# A nanobody against a plasmid stabilization system protein

Our target is a plasmid stabilization system protein, or possibly one domain of it. The site is a mostly helical surface bordered by strands, where hydrophobic side chains lie among acidic ones.

Here is the target sequence: MVEIIWTELALSDLNDIAEYIALENVVAAKQLVQTVFTKVERLADFPESGRVPPELEHLNYREVVVSPCRVFYKYDDAKVRILFVMRAERDLRRLMLTKQ

And here is our starting binder, a nanobody: EVQLVESGGGLVQPGGSLRLSCAASGFIGSIPLMGWFRQAPGQEREFVAWISRSELVIYYSDSAKGRFTISRDNAKNTVYLQMNSLKPEDTGVYFCAKLDRIGGRPDLKYSWGQGTQVTVSS

Modelled complex:
Amino acid sequence: MVEIIWTELALSDLNDIAEYIALENVVAAKQLVQTVFTKVERLADFPESGRVPPELEHLNYREVVVSPCRVFYKYDDAKVRILFVMRAERDLRRLMLTKQ
Amino acid sequence: EVQLVESGGGLVQPGGSLRLSCAASGFIGSIPLMGWFRQAPGQEREFVAWISRSELVIYYSDSAKGRFTISRDNAKNTVYLQMNSLKPEDTGVYFCAKLDRIGGRPDLKYSWGQGTQVTVSS
Repeated sequence: MVEIIWTELALSDLNDIAEYIALENVVAAKQLVQTVFTKVERLADFPESGRVPPELEHLNYREVVVSPCRVFYKYDDAKVRILFVMRAERDLRRLMLTKQ
Repeated sequence: EVQLVESGGGLVQPGGSLRLSCAASGFIGSIPLMGWFRQAPGQEREFVAWISRSELVIYYSDSAKGRFTISRDNAKNTVYLQMNSLKPEDTGVYFCAKLDRIGGRPDLKYSWGQGTQVTVSS
């Protein structure tokens, strides 16, 4: 089993995105966070399943996408480190515009 | 200028419980991300738990999952750590931590409390 380590920066990034979504839809924000943690936990079994982000080619990064989050990690000797989380602006904007 | 004051540590038998508190002062509004670390003698400080202002993000270390519960009271700017089923390896100084983003950049600043001693001994 591969160890999953969340950095403080990545947790802060995830929180910022979730709080932005929660301004319009608290349920969606909670579901997003749960989904991110669930998808990241699967990396314990499949550490190389994330795709290589094109803007970070040759830098040994991988990403898991849970819209609107792009979750960036590195896999190194039985450890997956979750390094930071970025927004996919298109998906975040769509969520805001569908205002339920 | 933010001050973090921990309390609630003590001596407890294995299997026992303690509730730690961390009161924050000198900050206007709710603290965005707060949490707990611990340090055993001769060891590096290790992560225990984080909780965000809105409680949307709650994250535990593997050693804390299932035994510890982090919570907060935003009206009091206080974070709690309920520790159950305590083991001798939980012995150490427990530090409250606050994580801020500074300015408009993803810069991180840690603020630490003085710590509270937890001793689990038979």

Numbering runs sequentially along each chain, without an antibody scheme. Every replacement is in the binder, and each variant is built from the best design so far and compared with it. All the structures, and every gain, loss or neutral effect, are computed estimates rather than measurements.

## CDR1 and CDR2 against the helices

We begin in CDR2 with Leu56Met, which is predicted to bind far worse. The leucine rests against target Ala18, Glu19, Ala29 and Lys30, while methionine yields no reliable model of the complex. Leucine's shape may suit this spot, but we have no new contacts to check that against.

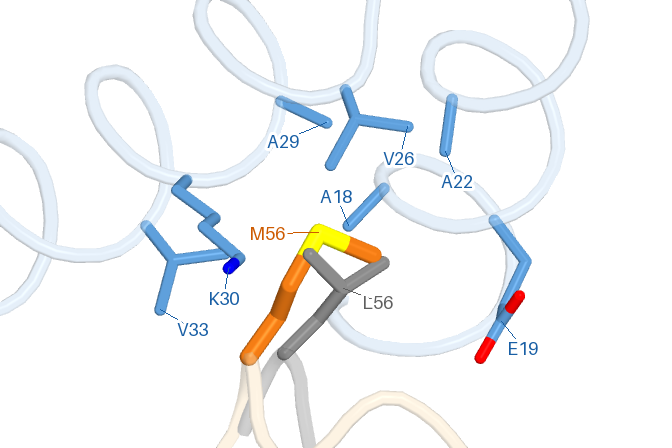
Leu56Met is shown with the old side chain in gray, the new one in orange, and target residues including Ala18, Glu19, Ala29 and Lys30 in blue. In every panel, a dashed line is a polar contact in that particular model; a bond that most other predictions lack is treated as absent in the text.

Now take Leu33Phe in CDR1 together with Ser54Arg in CDR2. Predicted affinity is much higher, and both are carried forward. Where Leu33 touches target Ser12, the larger ring also reaches Leu11 and Asn15. Binder position 54 trades a hydrogen bond to target Glu19 for a salt bridge. The pose shifts and sheds a few other contacts, and this pair alone cannot tell us which replacement matters.

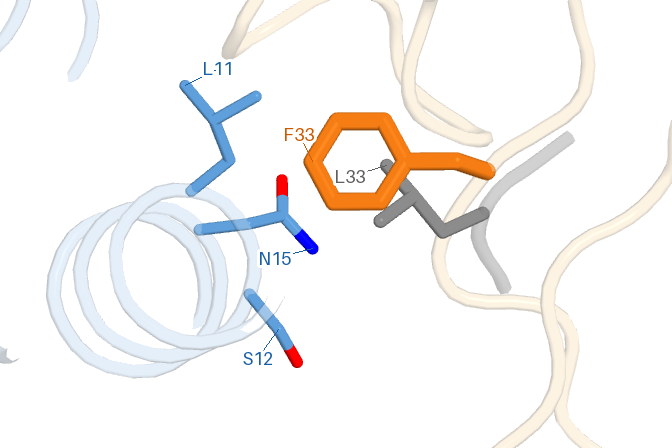
Leu33Phe appears beside target Leu11, Ser12 and Asn15.

Val57Asn, in CDR2, is a far poorer predicted binder. Valine sits among target Leu14, Asn15, Val33 and Phe37, and with asparagine the binder cannot be placed with confidence. Burying a polar amide in this largely hydrophobic patch is probably costly.

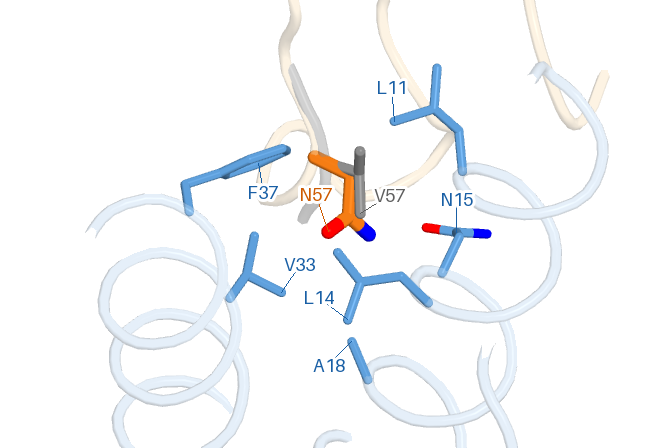
Val57Asn is laid onto the earlier design's pose, near target Leu14, Asn15, Val33 and Phe37.

In CDR1, Pro32Ile is expected to enhance affinity, and it joins the best design so far. Either residue only grazes target Ser12 and Asn15, so direct contacts do not explain the gain. The pose shifts, bringing binder Pro106 onto target Ser12 and taking binder Phe33 off target Asn15. Removing proline's backbone constraint may let the loop settle differently.

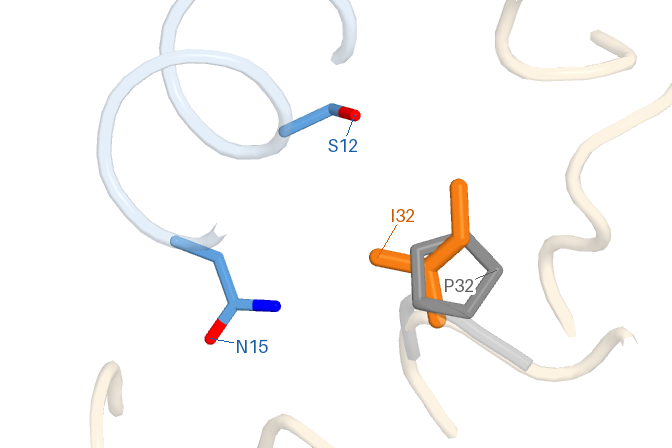
Pro32Ile is drawn with target Ser12 and Asn15.

Tyr59Ala, in CDR2, leaves predicted affinity about the same, so tyrosine stays. Its ring lies against target Trp6, Leu11 and Phe37, and it hydrogen-bonds to the Trp6 backbone. Alanine keeps only the Leu11 contact. A new salt bridge from binder Arg105 to target Asp13 may offset the loss.

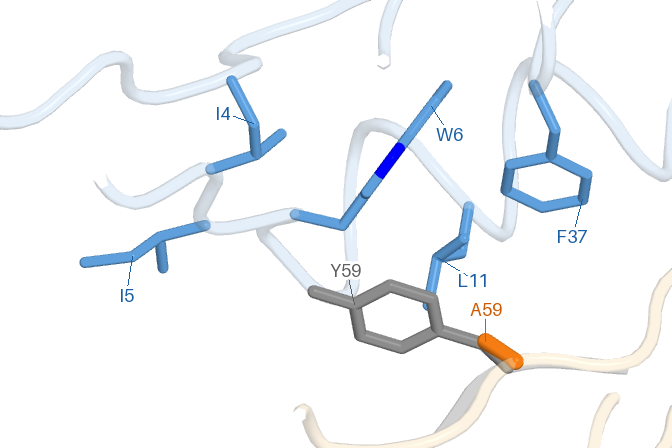
Here is Tyr59Ala, with target Trp6, Leu11 and Phe37.

With Phe33Ile, the modelled interface deteriorates sharply. Both side chains touch target Leu11, so the local contacts give little explanation. Elsewhere some contacts form, but binder Tyr59 loses its hydrogen bond and binder Pro106 leaves target Leu9 and Ser12. A side chain branched near the backbone may seat the loops differently from a flat ring.

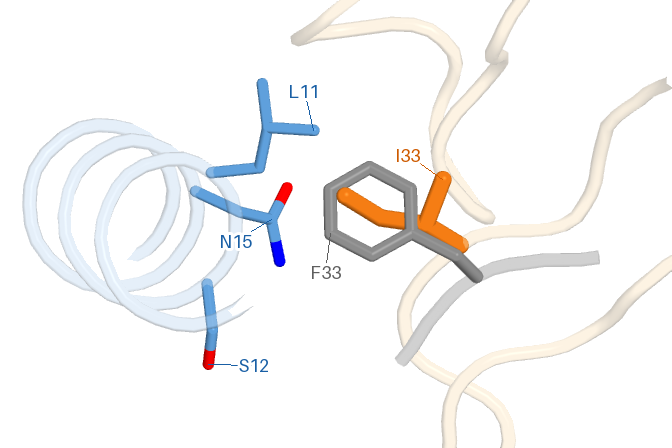
Phe33Ile is seen against target Leu11, Ser12 and Asn15.

## CDR3 and the acidic residues of the site

Tyr110Lys, in CDR3, is predicted to bind better and becomes the best design so far. Tyrosine hydrogen-bonds to target Glu8, whereas lysine forms a salt bridge while still lying against it. Binder Arg54 and Arg105 also gain salt bridges to target Glu19 and Asp13, and binder Phe33 regains target Asn15. With so much changing, we cannot assign the gain to lysine's charge.

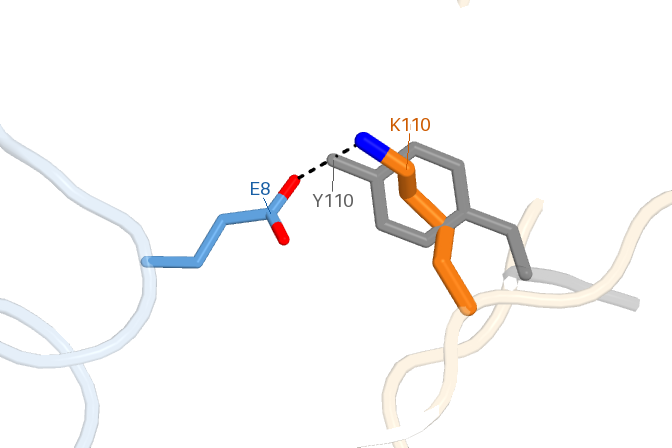
Tyr110Lys is shown beside target Glu8.

At the same position, Lys110Ile makes no real difference to predicted binding, and lysine remains. Isoleucine touches target Glu8 without a salt bridge, and binder Trp50 gains a contact there too. So the charge appears dispensable. Perhaps both aliphatic chains fit here more easily than tyrosine's ring.

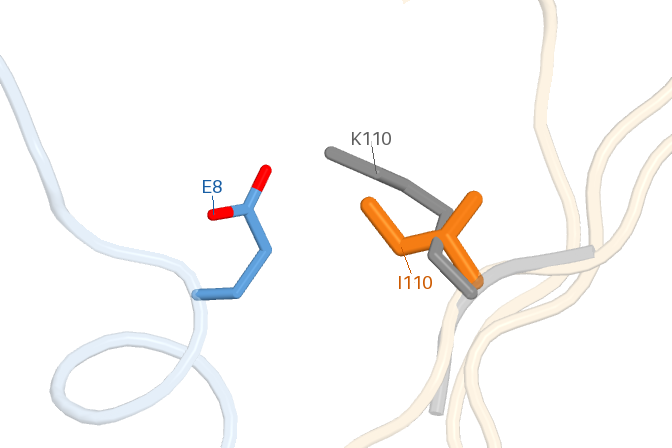
Lys110Ile is drawn with target Glu8.

Pro106Ala with Asp107Asn, both in CDR3, is an equally ranked predicted binder, or nearly so, and neither is kept. Alanine settles against target Leu9, which proline only brushes, while position 107 makes no lasting contact in either form. That little extra packing seems to count for little.

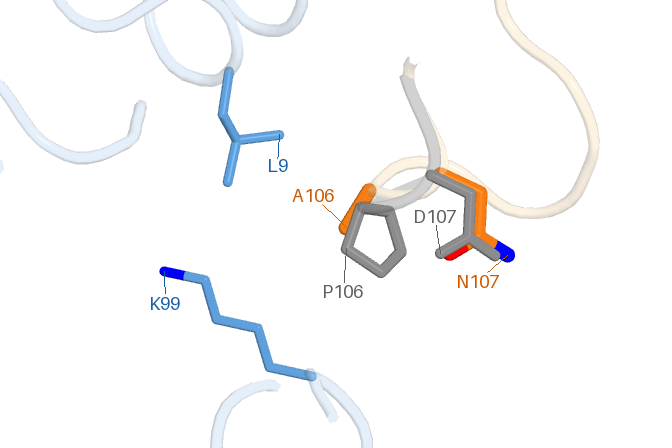
Pro106Ala and Asp107Asn appear with target Leu9 and Lys99.

Combining Arg54Thr with Lys110Ile leaves expected affinity essentially level, and the pair is not adopted. The salt bridges to target Glu19 and Glu8 both go, but threonine hydrogen-bonds to Glu19, and both new side chains still touch their glutamates. Neutral partners apparently serve these two acids about as well.

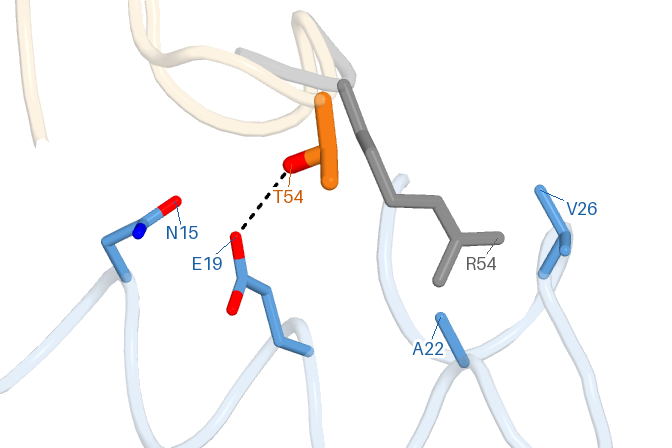
Arg54Thr is shown near target Asn15, Glu19, Ala22 and Val26.

## Around target Asn15 and Glu19

Back in CDR1, Phe33Val is expected to reduce affinity greatly. The ring spans target Leu11 and Asn15, while valine holds no steady contact, presumably because it is too short. Binder Trp50 and Ser52 pick up contacts, but binder Arg105 loses target Leu9 and Asp13.

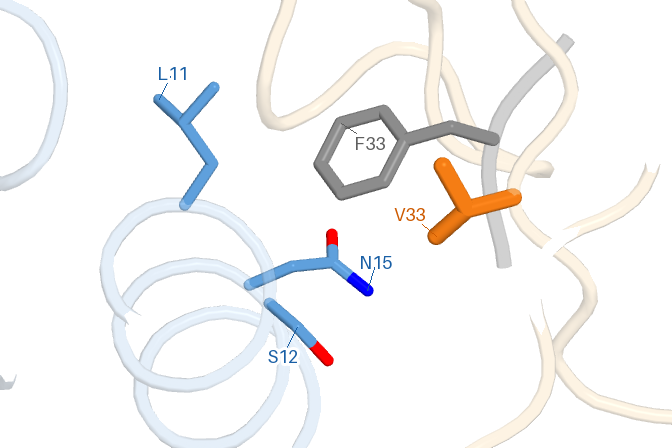
Phe33Val is drawn beside target Leu11, Ser12 and Asn15.

Arg54Ser restores the starting residue, with predicted binding about unchanged, so arginine stays. Serine again offers target Glu19 a hydrogen bond in place of the salt bridge. This separates our earlier pair, and suggests that Leu33Phe supplies most of that gain.

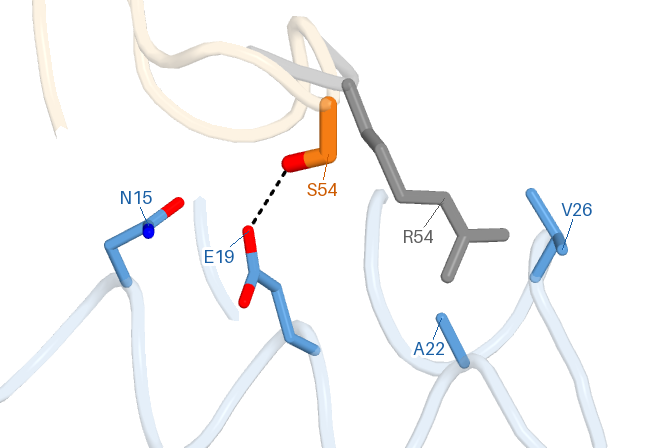
Arg54Ser appears with target Asn15, Glu19, Ala22 and Val26.

For Phe33Pro, predicted affinity is far lower. Proline keeps target Asn15 but loses Leu11, the pose shifts, and binder Lys110 gives up its salt bridge to target Glu8. Like leucine, isoleucine and valine, proline lacks the broad aromatic face that seems to suit this stretch of helix.

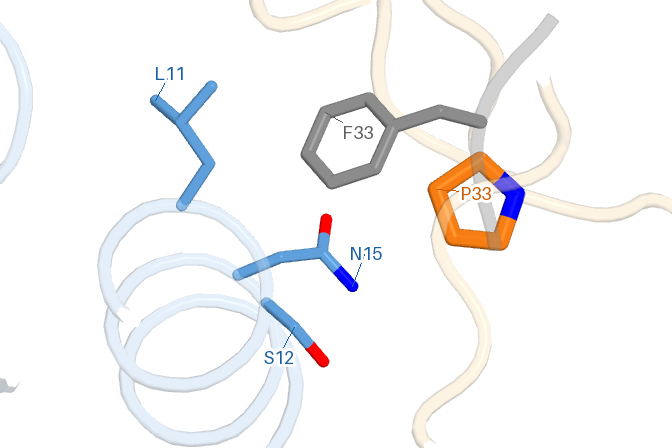
Here is Phe33Pro, with target Leu11, Ser12 and Asn15.

## The CDR3 edge and the hydrophobic patch under CDR2

Arg105Tyr, in CDR3, is predicted to bind about as well and is not carried forward. Arginine leans on target Leu9 and forms a salt bridge with Asp13. Tyrosine touches both and hydrogen-bonds to Asp13, so it plausibly does the same job with different chemistry.

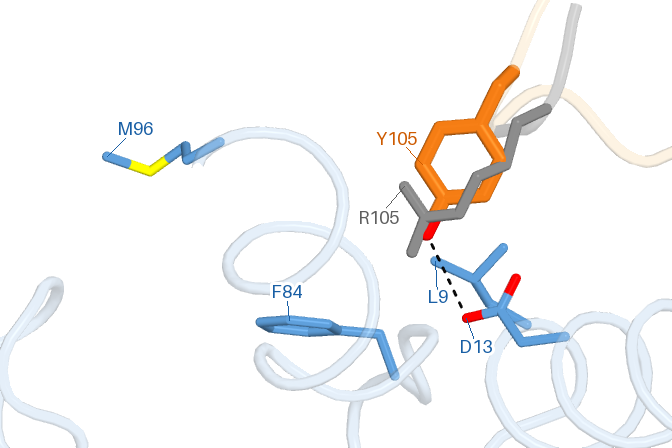
Arg105Tyr is shown with target Leu9, Asp13, Phe84 and Met96.

Val57Trp gives a much poorer predicted binder. Tryptophan keeps target Leu14 and Val33 and adds Leu11, but loses Asn15 and Phe37. Binder Ser52 also loses its hydrogen bond to target Asn15, and binder Tyr59 comes off target Leu11. The bulky indole probably crowds a space that valine fits.

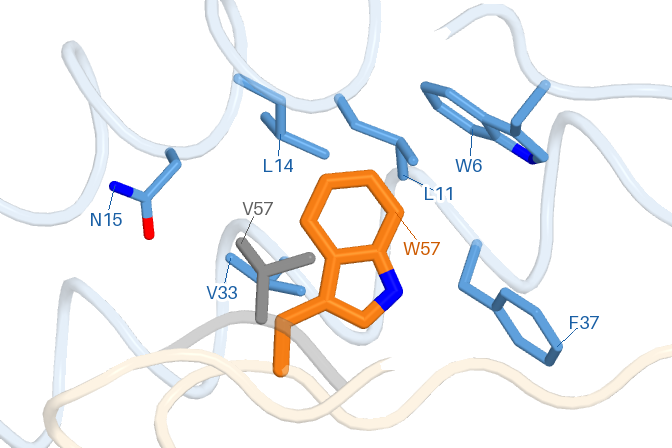
Val57Trp sits among target Trp6, Leu11, Leu14, Asn15, Val33 and Phe37.

Pair Val57Trp with Lys110Asn, and the variant is predicted to bind far worse. No dependable pose emerges, so we cannot follow what becomes of valine's packing or lysine's salt bridge. Tryptophan alone could account for the drop, leaving the asparagine's effect unknown.

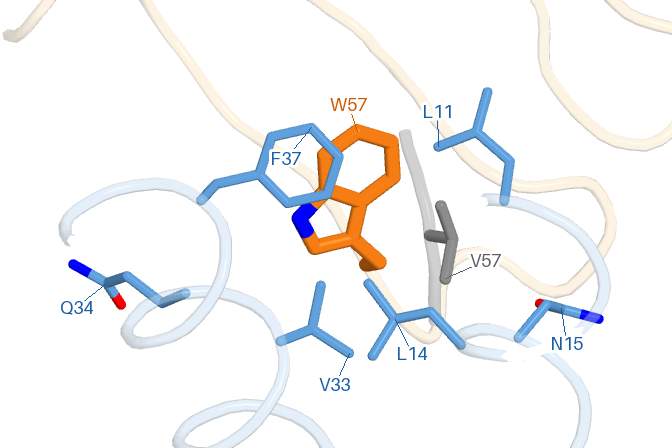
Val57Trp is drawn near target Leu11, Leu14, Asn15, Val33, Gln34 and Phe37.

Asp107Asn by itself has no appreciable effect on modelled affinity, and aspartate stays. Neither side chain engages the target steadily, which is probably why removing this CDR3 charge matters so little.

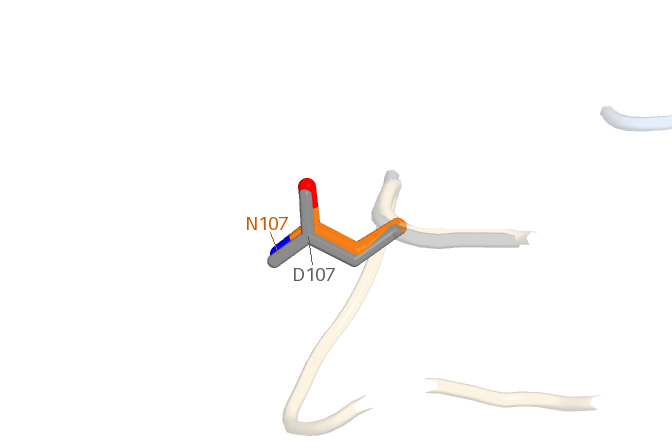
Asp107Asn is shown with no target residue close enough to draw.

With Tyr59Val, the modelled interface deteriorates badly. Valine leaves target Trp6, Leu11 and Phe37 for Val33 as the binder shifts. Binder Val57 loses target Leu14, and the nanobody's framework Lys65 loses its salt bridge to target Glu41. Since alanine is tolerated here, losing the ring is not explanation enough. Valine's branching may be the trouble, although the two variants come from different parent designs.

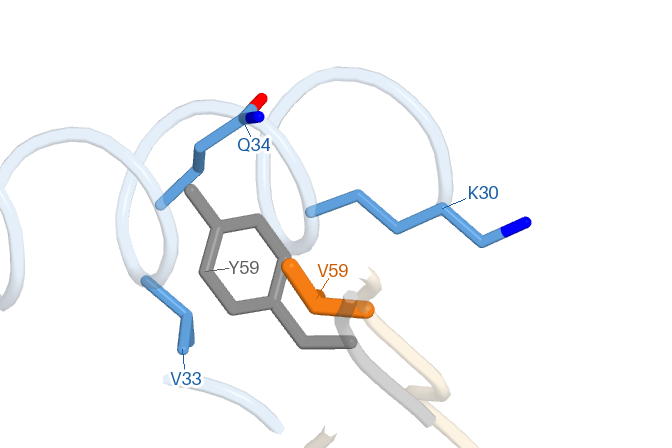
Tyr59Val is shown with the old binder laid onto the new pose, near target Lys30, Val33 and Gln34.

Leu56Ile together with Lys110Pro is expected to reduce affinity. Isoleucine keeps target Glu19 and Lys30 but exchanges Ala18 and Ala22 for Ala29. Proline loses hold of target Glu8, and binder Arg105 leaves target Leu9 and Asp13. Altered CDR2 packing, a constrained CDR3 backbone, or both could be responsible.

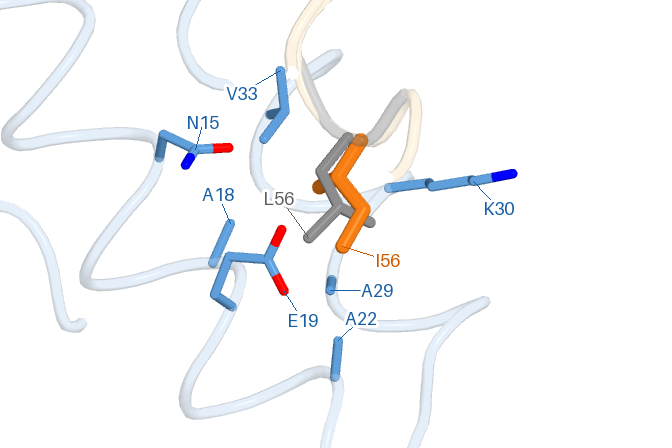
Leu56Ile appears with target Ala18, Glu19, Ala22, Ala29 and Lys30.

## The whole interface

The best design overall carries Pro32Ile, Leu33Phe, Ser54Arg and Tyr110Lys. It is predicted to bind far better than the start, and its interface is modelled with confidence.

Its sequence is: EVQLVESGGGLVQPGGSLRLSCAASGFIGSIIFMGWFRQAPGQEREFVAWISRRELVIYYSDSAKGRFTISRDNAKNTVYLQMNSLKPEDTGVYFCAKLDRIGGRPDLKKSWGQGTQVTVSS

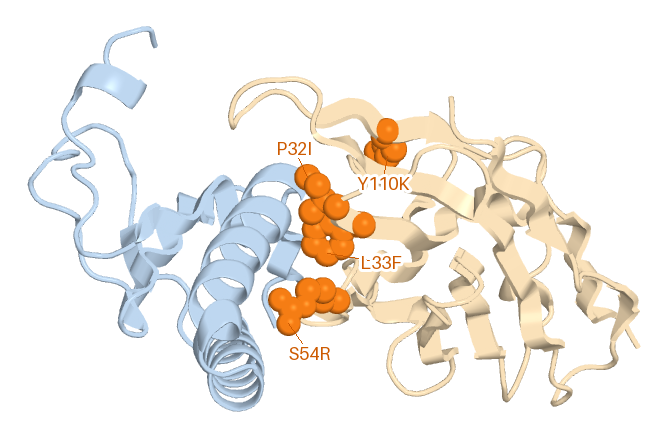
The whole final complex has the target in pale blue, the binder in pale orange, and the side chains that differ from the start as orange spheres.

So what does this target want from a binder? Above all, the predictions favor a close fit to its helices. That means an aromatic Phe33 over target Leu11 and Asn15, a small hydrophobic Val57 against target Leu14, Val33 and Phe37, and Leu56 beside target Ala18 and Ala22. They also prefer isoleucine to proline at binder position 32, despite its scant contact.

Around that center, the models accept several partners for the target's acids. Binder position 54 can meet Glu19 with arginine, serine or threonine, and position 105 can meet Asp13 with arginine or tyrosine. At position 110, facing Glu8, lysine is favored over tyrosine, and isoleucine does about as well as lysine. None of these three salt bridges appears essential.

The predictions argue against isoleucine, valine or proline at binder position 33, methionine at 56, and polar asparagine or bulky tryptophan at 57. At 59, they accept tyrosine or alanine but disfavor valine. On this acidic surface, they reward side-chain shape more consistently than added positive charge.